Substitutions in a minibinder against a Lysobacter DUF3293 domain-containing protein

The starting design is a 63-residue, two-helix minibinder that lays its second helix across a DUF3293 domain-containing protein from Lysobacter.

Target: MSDHGTHEDATQDDPIELARAFARARYCVEFGETTIELGVGELAAEVEARVPASTYGFITAWNPDAESQPTRDNAASDDALAARLAALGVDARRTWAQAPDGEYREAGWLVAGLDADRADALGREFDQAGILAWLAGEPVRLHMLMPRPPGADLPHVDWIE

Starting design: SKLPERQYKAFTKRFAELKKASAAAADEDDEEGVLTESELFFLYMQQGRLYMRWRKAKEAEQQ

Predicted structure:
């Protein structure tokens, strides 16, 4: 009765591990020479003081095909996201997301004044499985842009769809 | 419409094989064979993006 098809069925079951990876990543925002770090489940008081708004998003446009032409493809995707944000007229600041040891840095954007629904839609447009989104004065939340998997019980994670 | 599915599934299969090899290396005290936390971060991020691309392609087909 053992079912070795579990791995094939579990390709959709990796979302919890993906969310854990997002939650353990290090996120930061650049303000000139100053870099302010953010964390899932933490208040972002220093960022909010520098860029006052009611709502915030943290979005990357990193390209999954980066292995073939990583520098060019990621720069093009980041430019496209920046152009979308400029067209929306929102305050956007340079961000980085990276592995816990600081490797694999991905450029992105802090977006102030864009409501969570629109931030989610933008993340989907750029093929991102997750973004950060939060209300001023409240802890940073992780929005996983996929259905909630059975057994998901991660703090400060919302499953959007 | 089939390319995003193939990319996701191929990546996922390779990633599963890498995770299995990493666990075996850890069990044998082979530090160089173990995926680092940073490598896992990168691989999960890429898997997630390929999943979203596939899902978006599937949704487009249903319209």
């Amino acid at each position: 009765m053992s079912d070795h098809g579990t791995h094939e069925d579990a390709t959709q079951d990796d979302p919890i591990e993906l969310a854990r990876a997002f939650a353990r990543a290090r996120y930061c925002v650049e303000f000139g020479e100053t870099t302010i770090e953010l964390g899932v489940g933490e208040l972002a008081a220093e960022v909010e003081a520098r860029v006052p708004a009611s709502t915030y998003g943290f979005i990357t446009a990193w390209n999954p095909d980066a292995e073939s032409q990583p520098t060019r493809d990621n720069a093009a995707s980041d430019d496209a996201l920046a152009a979308r944000l400029a067209a929306l007229g929102v305050d956007a600041r340079r961000t980085w997301a990276q592995a816990p040891d600081g490797e694999y840095r991905e450029a992105g954007w802090l977006v102030a004044g864009l409501d969570a629904d629109r931030a989610d839609a933008l993340g989907r447009e750029f093929d991102q499985a997750g973004i950060l989104a939060w209300l001023a004065g409240e802890p940073v939340r992780l929005h996983m842009l996929m259905p909630r998997p059975p057994g998901a019980d991660l703090p400060h994670v919302d499953w959007i769809e | 419409s089939k390319l995003p599915e193939r990319q996701y599934k191929a990546f996922t299969k390779r990633f599963a094989e890498l995770k299995k090899a990493s666990a075996a290396a850890a069990d044998e005290d082979d530090e160089e064979g173990v995926l680092t936390e940073s490598e896992l971060f990168f691989l999960y991020m890429q898997q997630g993006r390929l999943y979203m691309r596939w899902r978006k392609a599937k949704e487009a087909e249903q319209q």

Binder F41, F42, Y44 and M45 cover a surface formed by target L18, A21, F22, A25 and Y104. Further along the helix, binder M52 rests on target A129 and L145, R49 pairs with target E106, and R53 and K56 pair with target D127. The first helix supplies a salt bridge from K19 to target D14. All structures and changes in binding described here come from computation, not experiment.

The first candidate makes T12N+E17K in the binder's first helix, where neither original residue has a steady target contact. The pair is predicted to improve binding and becomes the running best. N12 only grazes target D13 and K17 stays clear, but binder Y8 now hydrogen bonds to target Q12 and the D13 backbone, and binder Q47 to target Q12. The benefit may be indirect, through a better fit to the target's N-terminal loop.

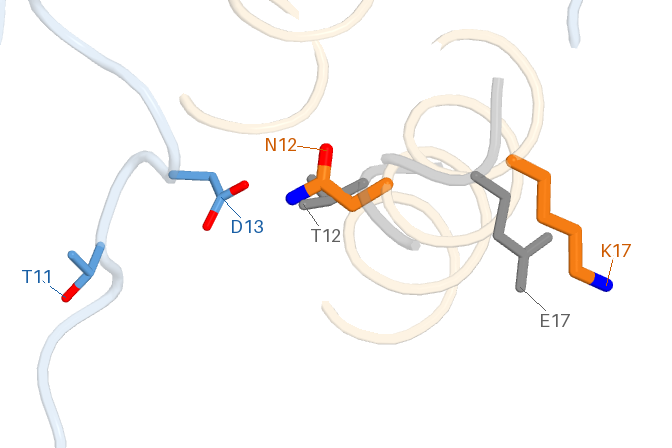
T12N+E17K near target T11 and D13, with old side chains in gray, new ones in orange and target residues in blue. Here and below, any dashes link polar atoms that lie close in one sampled model; the text counts only contacts that most of the models share.

L50S+R55W alters the second helix. In the running best L50 has no steady contact, while R55 hydrogen bonds to the backbone of target L145 and lies near the like charge of target R124. The modelled interaction gets weaker, and the pair is dropped. W55 packs on target P147, S50 makes no lasting contact, and the bonds from binder Y8 and Q47 disappear. Serine's low helix propensity or the bulk of tryptophan could be responsible.

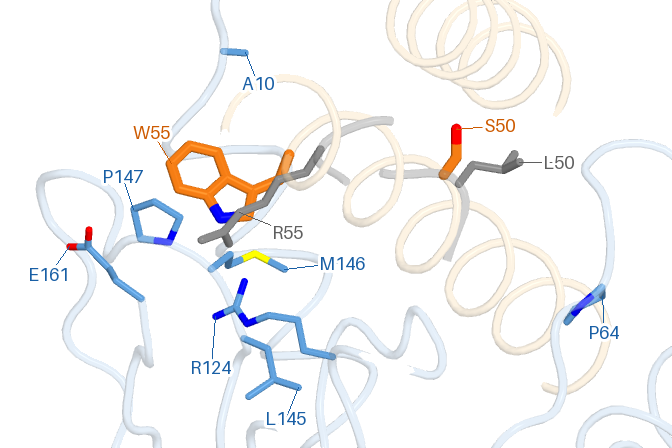
R55W+L50S with target P64, R124, L145 and P147.

M45L+R55F replaces the same arginine along with the second-helix methionine that lies against target F22 and E106. This candidate is computed to be unfavorable and is set aside. L45 keeps those neighbors and adds target Y104, F55 meets target P147, and the binder shifts on the target. An aromatic ring at 55 may fit poorly, although branched leucine could also displace the helix.

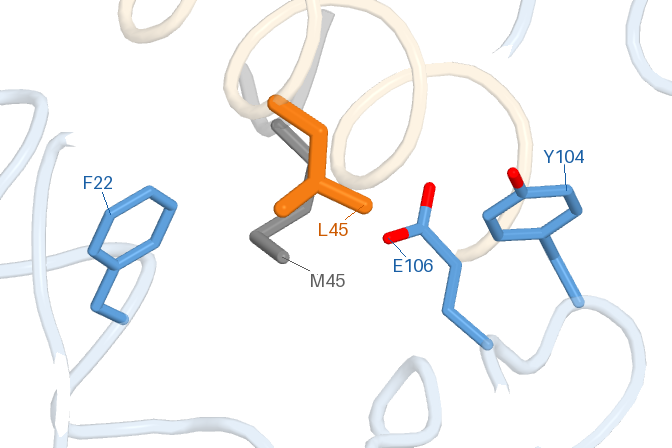
M45L with target F22, Y104 and E106.

S38R+R49I exchanges two polar residues of the second helix. S38 hydrogen bonds to target D101 and touches Y104; R49 forms a salt bridge with target E106 and hydrogen bonds to Q128 and the W62 backbone. The substitutions are predicted to be tolerated, without gain, so the running best stands. R38 lies on target E103 and Y104, and I49 retains packing on target N63 and P64. A new salt bridge between binder E37 and target R24 may help offset the lost polar bonds.

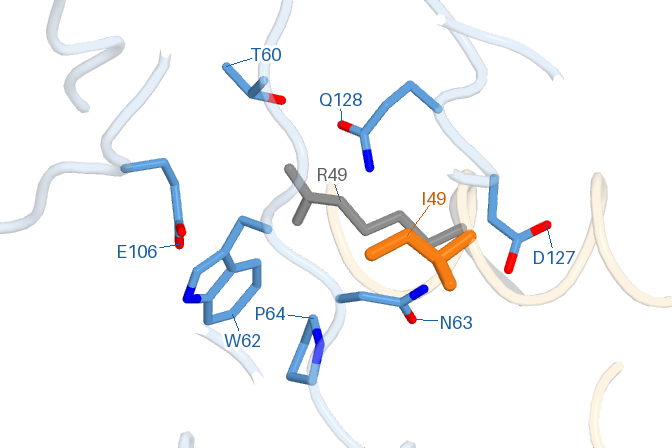
R49I with target W62, N63, P64, E106 and Q128.

In E39D+Y51F, a second-helix glutamate that brushes target Y104 is shortened, and a tyrosine lying against target A10, T11, Q12 and M146 loses its hydroxyl. Predicted binding is essentially unchanged, and neither is kept. D39 hydrogen bonds to target Y104, and F51 preserves the tyrosine's packing, suggesting that the ring matters more than the hydroxyl.

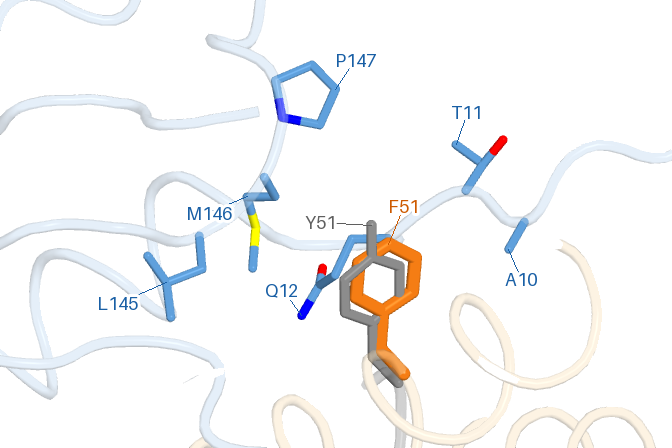
Y51F with target A10, T11, Q12 and M146.

F42L+G48Y changes the phenylalanine on target Y104 and a second-helix glycine that lightly contacts target L18, D127 and A129. The combination is predicted to be severely damaging and is discarded. No reliable bound arrangement emerges. The glycine probably lets the helix approach closely, leaving no room for tyrosine, though the part played by L42 is unresolved.

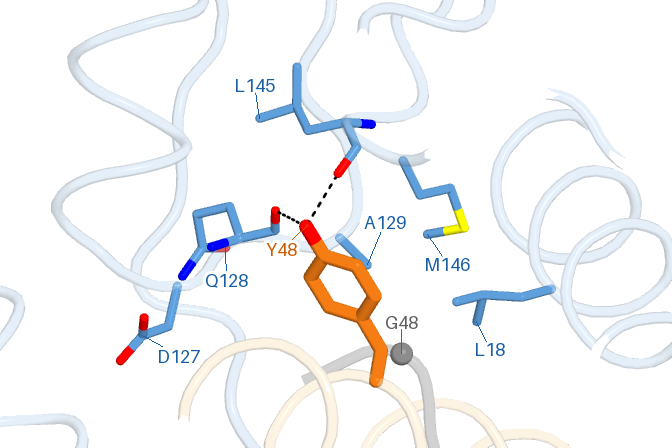
G48Y with target L18, D127 and A129.

N12T+E28D+R55M restores the threonine near target D13, shortens a first-helix glutamate away from the interface, and removes the arginine bonded to the target L145 backbone. The modelled interaction is about as strong as before, and the running best is retained. T12 skims target T11 and D14, while D28 and M55 have no steady partner. The arginine's hydrogen bond thus seems dispensable, which makes its loss an unlikely sole explanation for the aromatic variants.

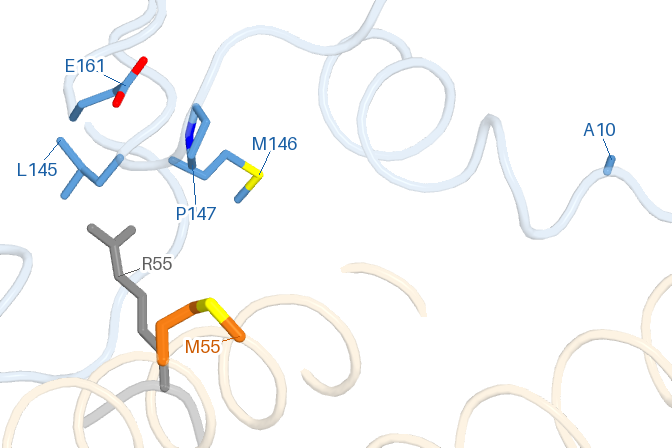
R55M with target L145, M146 and P147.

Y8A+E37S+Q62E spans both binder helices. Y8 hydrogen bonds to target Q12 and D13, E37 rests on target P100, and Q62 just reaches target E8 and D9. The set is expected to hurt binding greatly and is not carried forward. A8 touches only target A10, S37 stays on target P100 and bonds to D101, and E62 has no stable contact. Losing the large side chain at 8 is a plausible cause, as is placing a negative charge near the acidic loop.

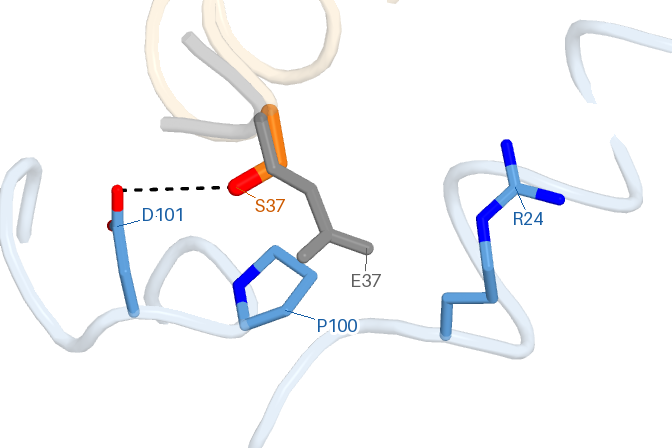
E37S with target R24, P100 and D101.

Y8F+Y44Q replaces the binder tyrosine bonded to target Q12 and D13 and the one lying along target helix residues E17, L18 and A21. The computed effect is neutral, so both tyrosines stay. F8 and Q44 only lightly touch these regions, while binder M45 regains target A21 and binder Q46 bonds to the target N63 backbone. Neither the hydroxyl at 8 nor the ring at 44 appears essential.

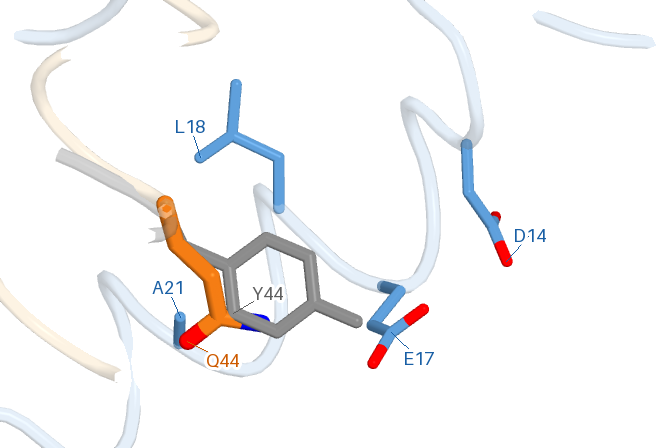
Y44Q with target E17, L18 and A21.

Y51I+K56H+Q62K affects the far end of the second helix. Y51 packs between the target's N-terminal loop and M146, and Q62 skirts target E8 and D9. K56 pairs with target D127 and hydrogen bonds to the backbone of R124 and E125. These substitutions are predicted to impair binding markedly and are rejected. The binder moves, I51 has only glancing contacts, H56 keeps just a hydrogen bond to target D127, and K62 finds no partner. Histidine likely lacks the reach and charge that suit lysine to this helix end, and isoleucine cannot offer a flat ring.

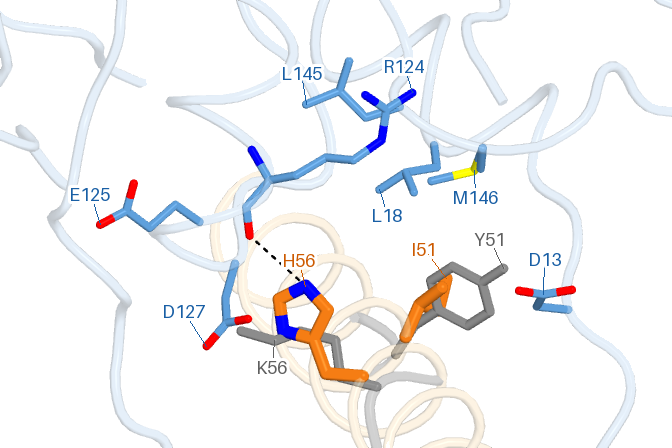
Y51I+K56H with target D13, L18, R124, E125, D127 and M146.

Y8K+Q47H+W54I alters binder residues facing the target's N-terminal loop: Y8 bonds to target Q12 and D13, Q47 bonds to target Q12, and W54 packs on target A10. The result is computed to be highly unfavorable, and the running best remains. The complex cannot be modelled with confidence. Removing both aromatic side chains may leave the loop unsupported, but no single substitution can be blamed.

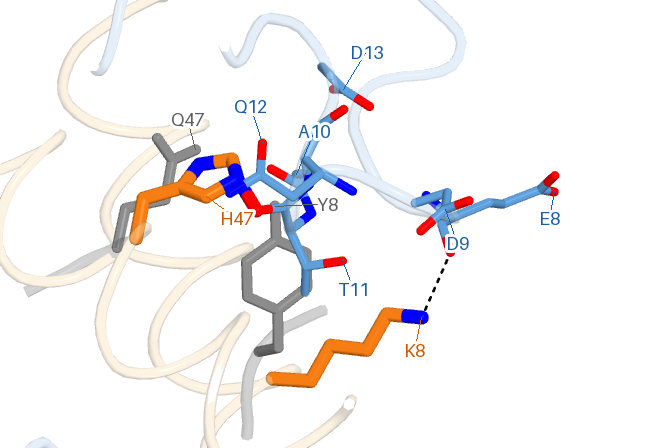
Q47H+Y8K with target A10, T11, Q12 and D13.

E39F+G48D replaces the glutamate at the edge of target Y104 and the glycine facing target L18, D127 and A129. The modelled interaction gets much weaker, and the candidate is abandoned. Again no dependable placement is found. Aspartate would crowd a tight space and bring a like charge toward target D127. Both candidates that replace G48 behave this way, suggesting a need for a minimal residue, although each carries another substitution.

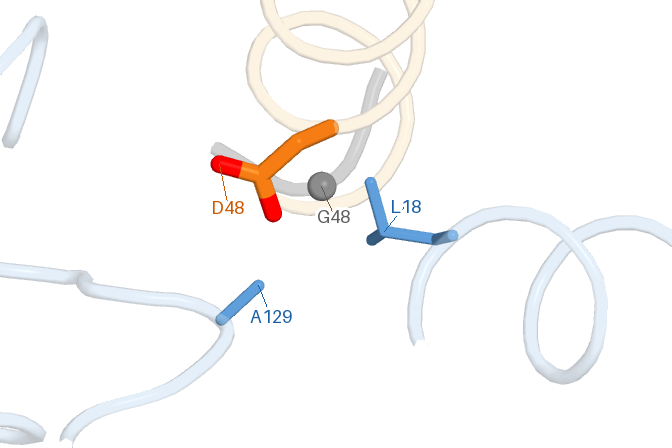
G48D with target L18 and A129.

K19N+Y51H changes a first-helix lysine, currently without a steady partner, and the tyrosine against target A10, T11, Q12 and M146. It is predicted to be strongly damaging and is not adopted. N19 remains out of contact, and H51 keeps only target M146. Taken with the phenylalanine and isoleucine variants, this suggests that position 51 needs a large, hydrophobic ring to hold the loop.

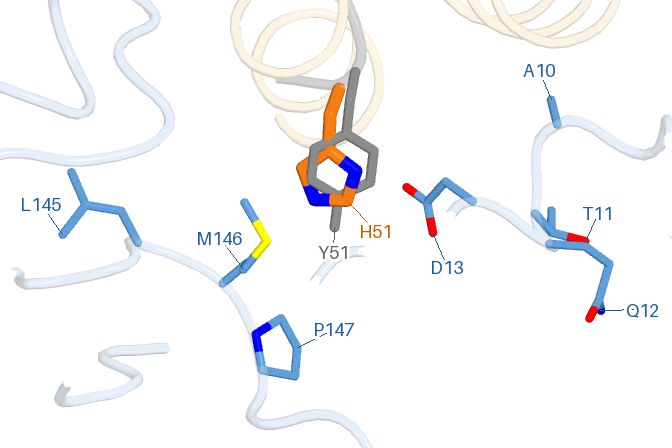
Y51H with target A10, T11, Q12 and M146.

F42P+Q46K modifies the second helix where F42 packs on target Y104 and Q46 lightly touches target P64. The pair is predicted to be advantageous and becomes the running best. P42 still contacts target Y104, and K46 forms a salt bridge with target E67. Binder K19 and E37 also pair with target E17 and R24, respectively. These charge pairs may explain the gain; proline usually strains a helix, and the contacts do not show why it is accommodated.

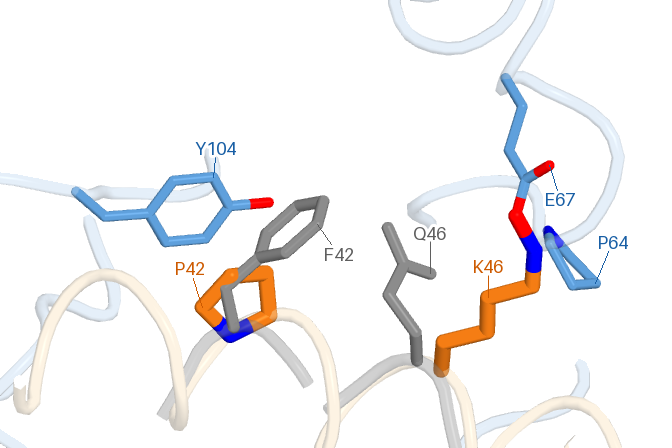
Q46K+F42P with target P64, E67 and Y104.

Q7R+K46Q+E61A replaces a first-helix glutamine that grazes target D65, the lysine paired with target E67, and a second-helix glutamate with no steady contact. Together they are expected to help binding, and all are carried forward. R7 forms salt bridges with target D65 and E67, Q46 hydrogen bonds to the target P64 backbone, and A61 stays clear. Arginine appears to take over the lysine's role and engage the acidic loop more fully, though its contribution is not isolated.

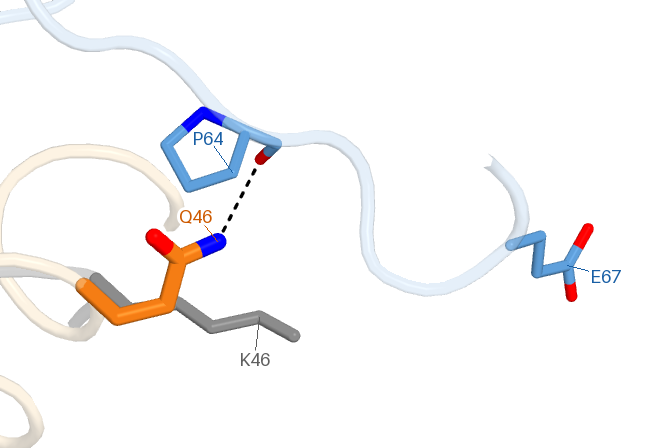
K46Q with target P64 and E67.

Y8A+K9R+Y44L is applied to this new running best. Y8 now packs on target M1, T11 and D13 and bonds to D13, K9 touches target T11, and Y44 lies along target E17, L18 and A21, bonding to E17. The candidate is predicted to impair binding severely and is discarded. A8 loses its contacts, R9 meets target A10, L44 retains only target E17, and binder N12 releases the loop. Since glutamine was tolerated at 44 earlier, the loss of the ring at 8 is the likelier cause.

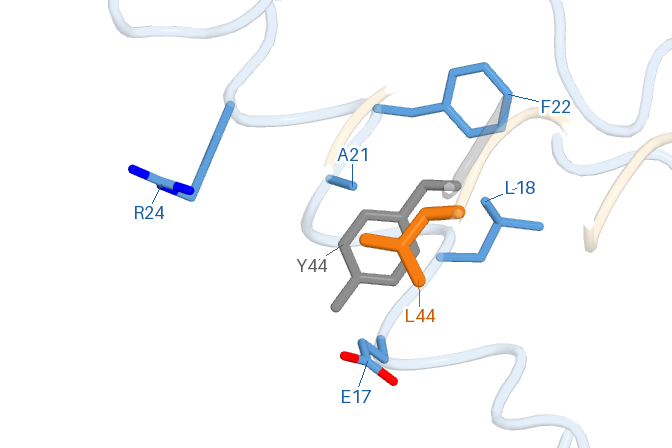
Y44L with target E17, L18 and A21.

The best design overall carries Q7R+T12N+E17K+F42P+E61A. Its interface is modelled with confidence, and it is predicted to bind far better than the starting design.

Final design: SKLPERRYKAFNKRFAKLKKASAAAADEDDEEGVLTESELFPLYMQQGRLYMRWRKAKEAAQQ

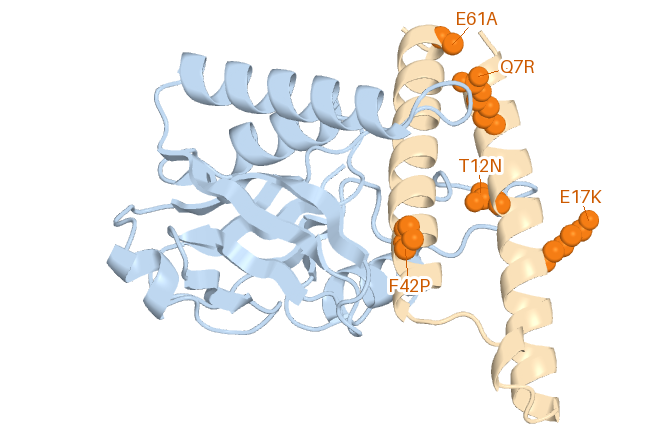
The whole final complex, with the target in pale blue, the binder in pale orange and side chains that differ from the start as orange spheres.

For this target, the predictions favor a closely seated helix with glycine at binder position 48 and nonpolar packing from F41, M45 and M52, which meet target Y104, F22 and L145, respectively. F41 and M52 were never varied, so their roles rest on the modelled contacts. Tyrosine or phenylalanine is favored at binder positions 8 and 51, beside the target's N-terminal loop. Long, positive side chains suit the acidic patches, with binder R7 at target D65 and E67, and binder R53 and K56 at target D127. Binder positions 38, 44 and 49 appear more permissive.

The predictions argue against bulk or negative charge at binder position 48, loss of the large hydrophobic rings at 8 and 51, histidine at 56 and aromatic residues at 55. Because every candidate combines substitutions, these preferences are inferences, best supported where several variants agree.